Designing an antibody against a Streptomyces WYL domain

A valine wedged between two acidic residues marked this site on the target, a WYL domain-containing protein from Streptomyces. The binder was an antibody Fv, numbered sequentially along each chain. Nothing was assayed; all structures and binding effects came from a model.

Target: MAALVYAPAATVVERIGRWSTVEEVDAERCRVSMTTDSLDWPALALGALGAEFRVLEPAELVGQLRDWAARFDRAGRG

Starting design: VH: EVQLVQSGAEVKKPGESLRISCKGSGYTNTIELISWVRQMPGKGLEWMGRIDPDFSKTNYSPSFQGHVTLSADKSISTAYLQWSSLKASDTAIYYCARKVVSAQGDRYSWGQGTLVTVSS VL: DIQMTQSPSSLSASVGDRVTITCRASQSEDSYFNWYQQKPGKAPKLLIYARSKLESGVPSRFSGRLSGTDFTLTISSLQPEDFATYYCQQEQKGLGTFGQGTKVEIK

That valine, target Val25, lay in a run with Glu24, Asp26, Ala27 and Glu28, which mainly faced the light chain. The heavy chain also met target Leu4, Tyr6, Arg29, Arg31 and Arg54. Each step was compared with the working design, the best so far.

The first step put tyrosine in place of heavy Phe55, aspartate in place of heavy Tyr108 and asparagine in place of light Ala50; the prediction classed it as affinity-reducing. Tyr55 still packed against target Tyr6 and Glu52 and added a hydrogen bond to the latter, while Asn50 bonded to target Glu24. Position 108 made no lasting contact. These gains did not explain the decline.

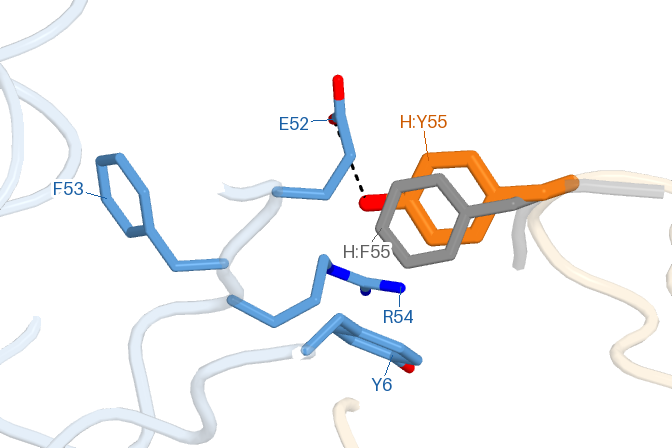
Tyrosine (new, orange) in place of heavy Phe55 (old, gray), near target Tyr6 and Glu52 (blue). Throughout, dashed lines are the polar contacts of just the one model drawn; a bond that most other predictions lack is treated as absent in the text.

With valine in place of heavy Ile31 and glutamate in place of heavy Lys57 and Arg107, predicted binding was stronger. Ile31 had only grazed target Arg54, whereas Val31 packed against it and target Leu4. Heavy Glu57 formed a new salt bridge with target Arg29; position 107 stayed off the target. Closer packing and better charge matching may both have helped, and all three mutations were carried forward.

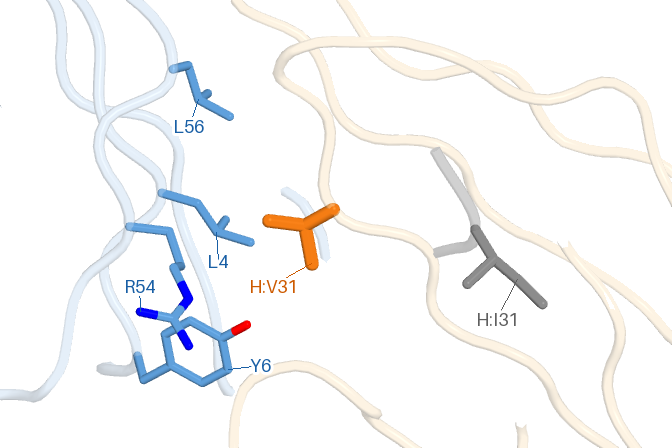
Valine in place of heavy Ile31, near target Leu4 and Arg54, with the old binder overlaid on the new pose.

Introducing serine in place of heavy Ala103, asparagine in place of heavy Asp106 and arginine in place of heavy Glu107 brought a steep decline in predicted binding. Ser103 added a hydrogen bond to target Glu57, but neutral Asn106 gave up the salt bridge to target Arg31 and the packing on Val25. Arg107 made no steady contact. Losing those contacts with little in return may have contributed.

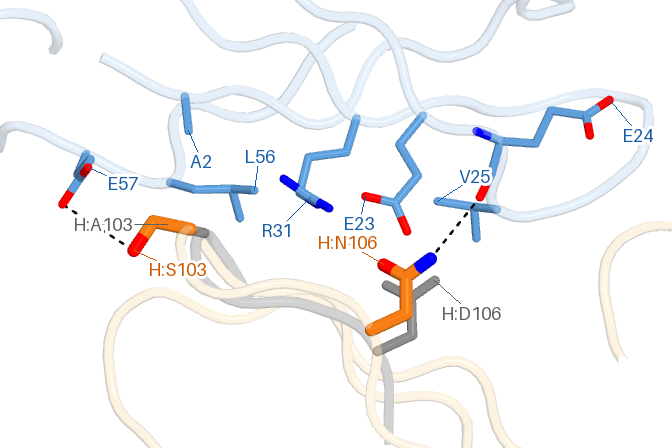
Serine and asparagine in place of heavy Ala103 and Asp106, near target Val25, Arg31 and Glu57.

Four heavy mutations, valine in place of Asn29, glutamate in place of Asp52, glutamine in place of Asp54 and lysine in place of Glu57, likely made a looser binder. Heavy Glu52 preserved the contacts with target Tyr6 and Arg29, and Val29 lost only a glancing touch. Gln54 and Lys57, however, surrendered salt bridges to target Arg54 and Arg29, so removing both acids from this basic patch was a plausible cost.

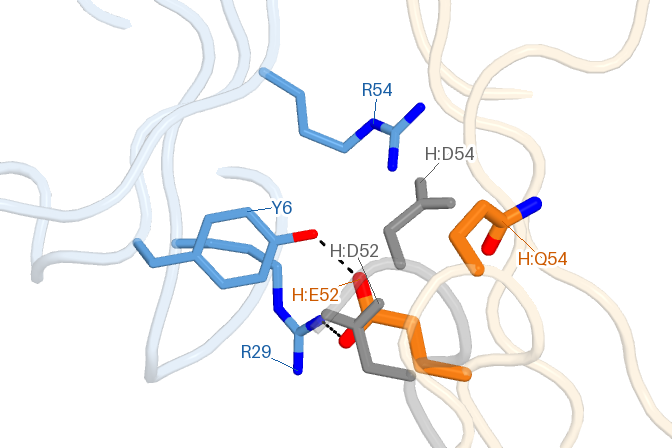
Glutamate and glutamine in place of heavy Asp52 and Asp54, near target Tyr6, Arg29 and Arg54.

Tryptophan in place of heavy Arg50, valine in place of light Tyr32 and asparagine in place of light Gly94 were together predicted to be strongly affinity-reducing. Tyr32 had covered target Glu24, Asp26 and Ala27 and hydrogen-bonded to the Val25 backbone; the small valine reached only Asp26. Trp50 and Asn94 both traded bonds with target Glu28 for contacts with Arg29. The hold on the acidic run appeared much reduced.

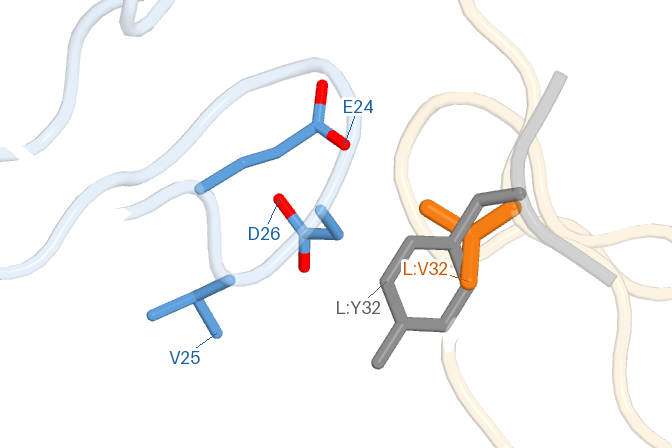
Valine in place of light Tyr32, near target Glu24, Val25 and Asp26, with the old binder overlaid on the new pose.

The next step placed isoleucine at heavy Val31, serine at heavy Ala103, asparagine at heavy Asp106 and tyrosine at light Gly94, and modelled binding was much weaker. Ile31 and Ser103 packed as their predecessors had. Asn106 held target Arg31 by just a hydrogen bond and left Val25, while Tyr94 exchanged a backbone bond to target Glu28 for packing. Heavy Arg50 also lost its bridge to Glu28, so several losses probably added up.

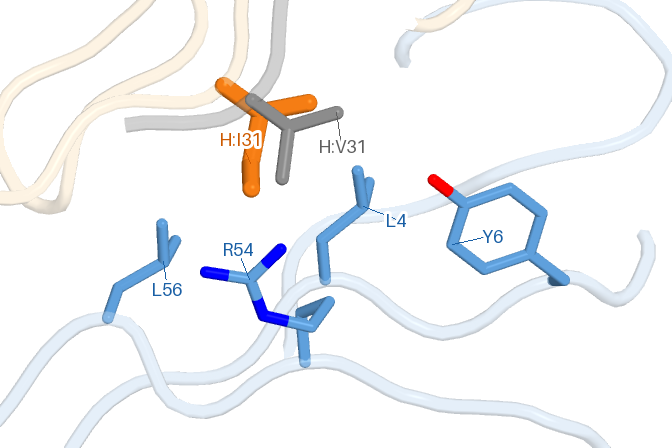
Isoleucine in place of heavy Val31, near target Leu4 and Arg54.

Putting leucine in place of heavy Pro53, aspartate in place of light Ser52 and glutamine in place of light Glu91 gave an improvement in predicted binding. Glu91 had held a negative charge beside target Asp26, and the similarly sized, neutral glutamine presumably eased that repulsion. Light Tyr32 also gained packing on target Val25, as heavy Asp106 lost it. The other two mutations stayed clear of the target, and all three joined the working design.

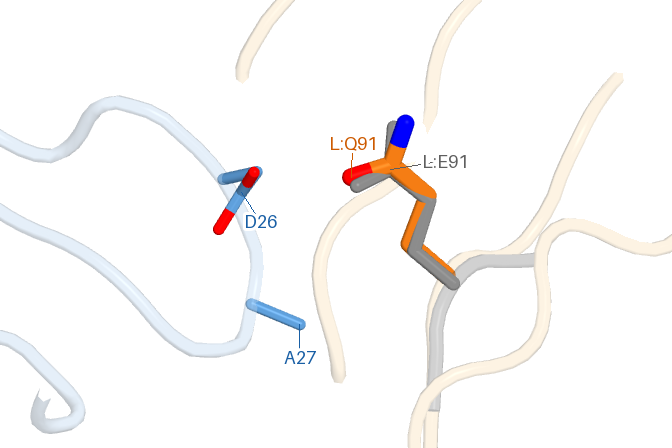
Glutamine in place of light Glu91, near target Asp26 and Ala27.

Arginine in place of heavy Asn29, glutamate in place of heavy Ser102 and asparagine in place of light Tyr32 likely made a far looser binder. The complex could not be placed reliably, leaving the new contacts unknown. Ser102 had bonded to target Arg31 through its backbone, and Asn29 had merely brushed target Leu56. Losing the broad Tyr32 ring was a reasonable suspect.

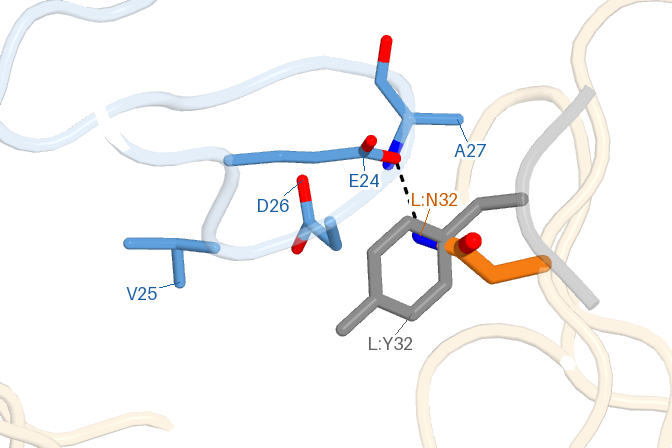
Asparagine in place of light Tyr32, near target Glu24 through Ala27.

A variant with glycine in place of heavy Ser56, serine in place of light Asp30, histidine in place of light Gln92 and glutamate in place of light Gly96 was computed to be affinity-enhancing. His92 skimmed target Ala27 and Glu28 as glutamine had, and the others made no steady contact. Elsewhere, light Gln91 gained a hydrogen bond to the target Ala27 backbone, and heavy Asp106 packed on target Val25 again. The benefit may have been indirect, and all four were kept.

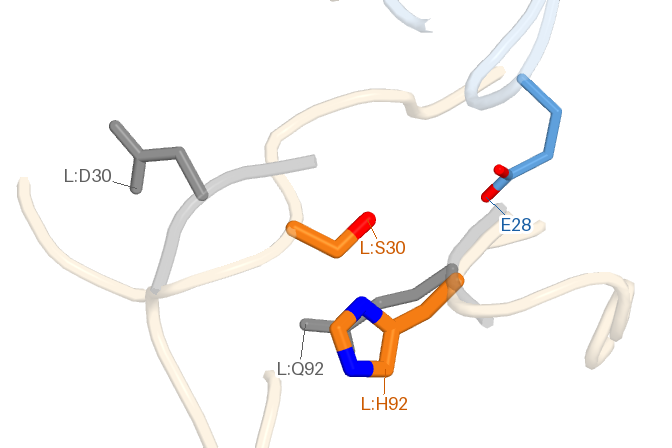
Histidine and serine in place of light Gln92 and Asp30, with target Glu28.

With aspartate in place of heavy Asn29, glycine in place of heavy Asp54 and tryptophan in place of heavy Asp106, predicted binding was about the same. The salt bridges to target Arg54 and Arg31 vanished, but Trp106 packed on target Val25 and bonded to the Glu24 backbone, and heavy Phe55 reached target Phe53. Position 29 remained marginal. The new contacts may have offset the lost ones, and the working design stood.

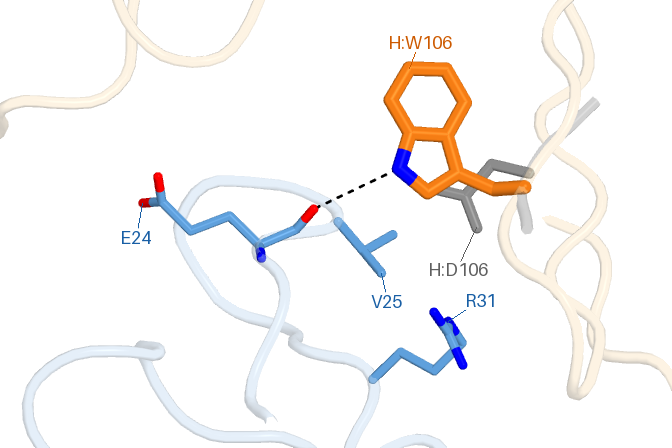
Tryptophan in place of heavy Asp106, near target Glu24, Val25 and Arg31.

Introducing isoleucine in place of heavy Val31, asparagine in place of heavy Asp106, arginine in place of heavy Glu107 and glutamine in place of light His92 produced a large drop in predicted binding. No dependable pose emerged to explain it. Three mutations undid earlier changes, and Asn106 again removed the charge paired with target Arg31 without offering tryptophan's bulk.

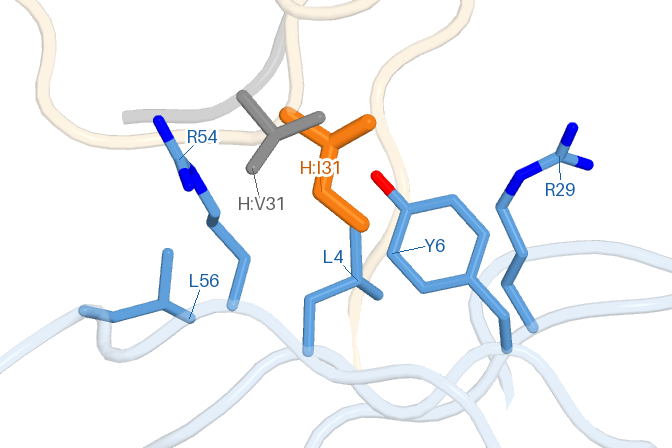
Isoleucine in place of heavy Val31, near target Leu4 and Arg54, with the variant overlaid on the earlier pose.

Isoleucine in place of heavy Val31, leucine in place of heavy Phe55 and arginine in place of light Gly94 likely loosened binding. Ile31 still met target Leu4 and Arg54, Leu55 packed on target Tyr6 and Arg54, and Arg94 lay against target Glu28 without a salt bridge. Heavy Asp54 and Val101 lost their packing on Arg54 and Leu4 respectively, hinting at a disturbed fit nearby.

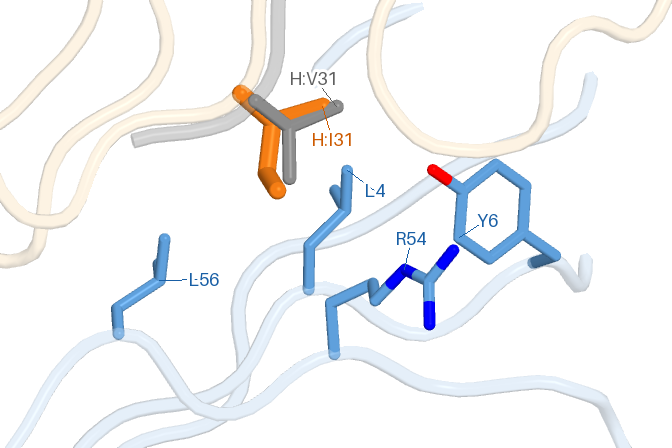
Isoleucine in place of heavy Val31, beside target Leu4, Tyr6 and Arg54.

Glutamine in place of heavy Asp52, methionine in place of heavy Phe55 and glycine in place of light Lys93 formed a set modelled as affinity-reducing. Gln52 retained its hold on target Tyr6, but flexible Met55 lost the packing the phenyl ring had made there. Backbone hydrogen bonds also disappeared between light position 93 and target Glu28, and between light Gln91 and target Ala27, perhaps because glycine loosened the loop.

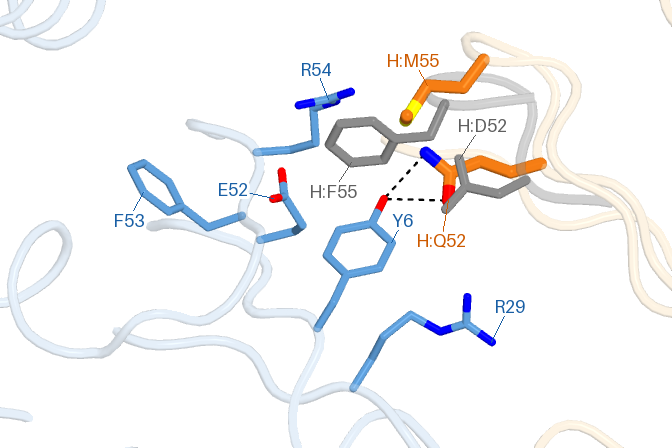
Glutamine and methionine in place of heavy Asp52 and Phe55, near target Tyr6 and Arg54.

Glutamine in place of heavy Asp52, leucine in place of heavy Phe55, alanine in place of heavy Ser102 and proline in place of light Gly94 would, on the prediction, make binding far weaker. All four kept their contacts, with target Tyr6, Arg31 or, faintly, Glu28, and only the packing of heavy Asp106 on target Val25 was lost. The contacts did not account for so large a fall.

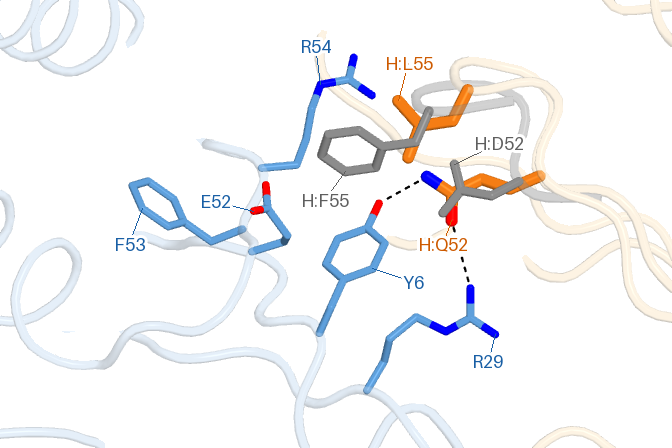
Glutamine and leucine in place of heavy Asp52 and Phe55, near target Tyr6 and Arg29.

Substituting isoleucine for heavy Thr30 and proline for both heavy Arg50 and light Arg51 led to a sharp decline in computed binding. Ile30 stayed peripheral. Pro50 removed a like charge near target Arg29, but Pro51 abolished the salt bridge to target Glu24. Both prolines may also have strained the backbone.

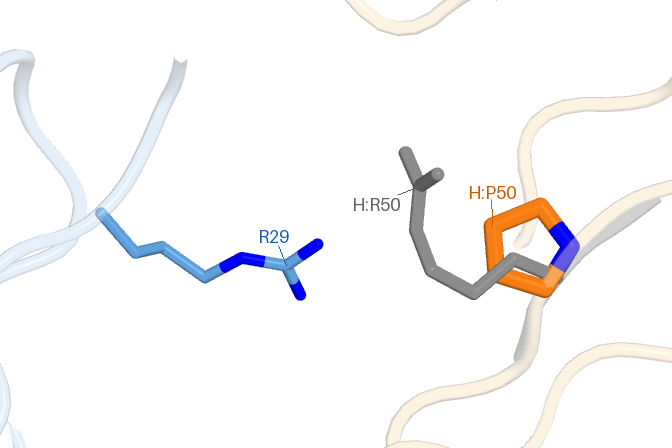
Proline in place of heavy Arg50, near target Arg29.

Isoleucine in place of heavy Thr30, leucine in place of heavy Asp52 and methionine in place of light Tyr32 likely made a much looser binder. The pose was too uncertain to read. Neither greasy side chain could supply the hydrogen bonds that Asp52 had made to target Tyr6 and Tyr32 to the target Val25 backbone, a possible cause.

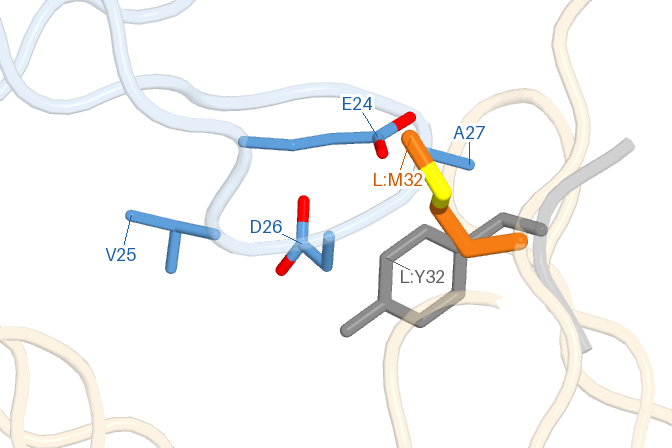
Methionine in place of light Tyr32, near target Glu24 through Ala27, with the variant overlaid on the earlier pose.

Histidine in place of heavy Lys99, threonine in place of heavy Asp106, asparagine in place of light Tyr32 and isoleucine in place of light Lys93 were jointly predicted to be severely affinity-reducing. Again there was no trustworthy pose. The first three original residues had all held target Val25, and Lys93 had bonded to target Glu28, so the cluster around the valine had probably been dismantled.

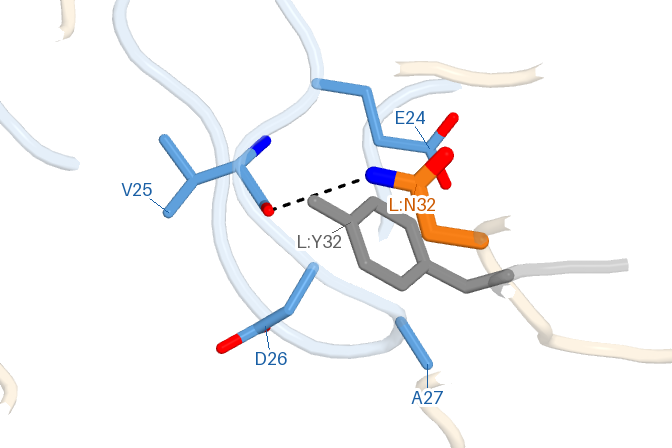
Asparagine in place of light Tyr32, beside target Val25 and its neighbours.

The best design overall came from the ninth step and included the mutations of the second and seventh. It had a confident modelled interface and far better predicted binding than the start.

Final design: VH: EVQLVQSGAEVKKPGESLRISCKGSGYTNTVELISWVRQMPGKGLEWMGRIDLDFGETNYSPSFQGHVTLSADKSISTAYLQWSSLKASDTAIYYCARKVVSAQGDEYSWGQGTLVTVSS VL: DIQMTQSPSSLSASVGDRVTITCRASQSESSYFNWYQQKPGKAPKLLIYARDKLESGVPSRFSGRLSGTDFTLTISSLQPEDFATYYCQQQHKGLETFGQGTKVEIK

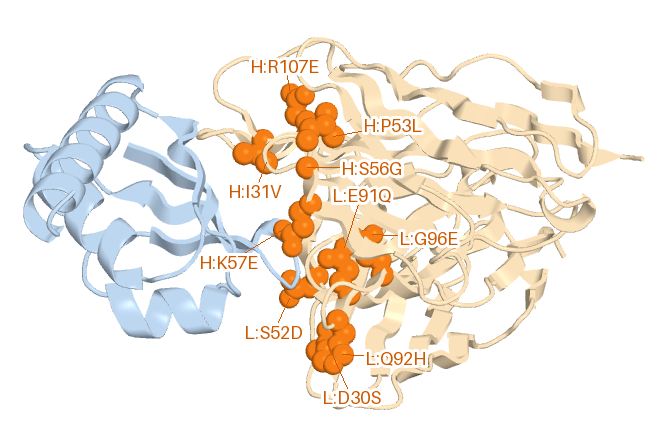
The final complex, with the target pale blue, the binder pale orange and side chains that differ from the start as orange spheres.

Because mutations always came in groups, no single one was proven responsible. The predictions favored enclosing target Val25, with light Tyr32 and heavy Lys99 bonding to its backbone and heavy Val101 packing against it. Every variant lacking that tyrosine fared far worse. Along the acidic run, they favored light Arg51 opposite target Glu24, neutral glutamine at light 91 beside Asp26, and a backbone bond from light Lys93 to Glu28.

On the heavy side, the predictions favored a compact valine at 31 against target Leu4 and Arg54, Asp52 and Phe55 against target Tyr6, and aspartates at 54 and 106 facing target Arg54 and Arg31. Those two salt bridges were dispensable in a variant with tryptophan at 106. Heavy Glu57 was retained, although its bridge to target Arg29 did not persist. The changes to avoid, on these predictions, were asparagine or threonine at heavy 106, an acid beside target Asp26, prolines at heavy 50 and light 51, and replacements of heavy Phe55 or light Gly94.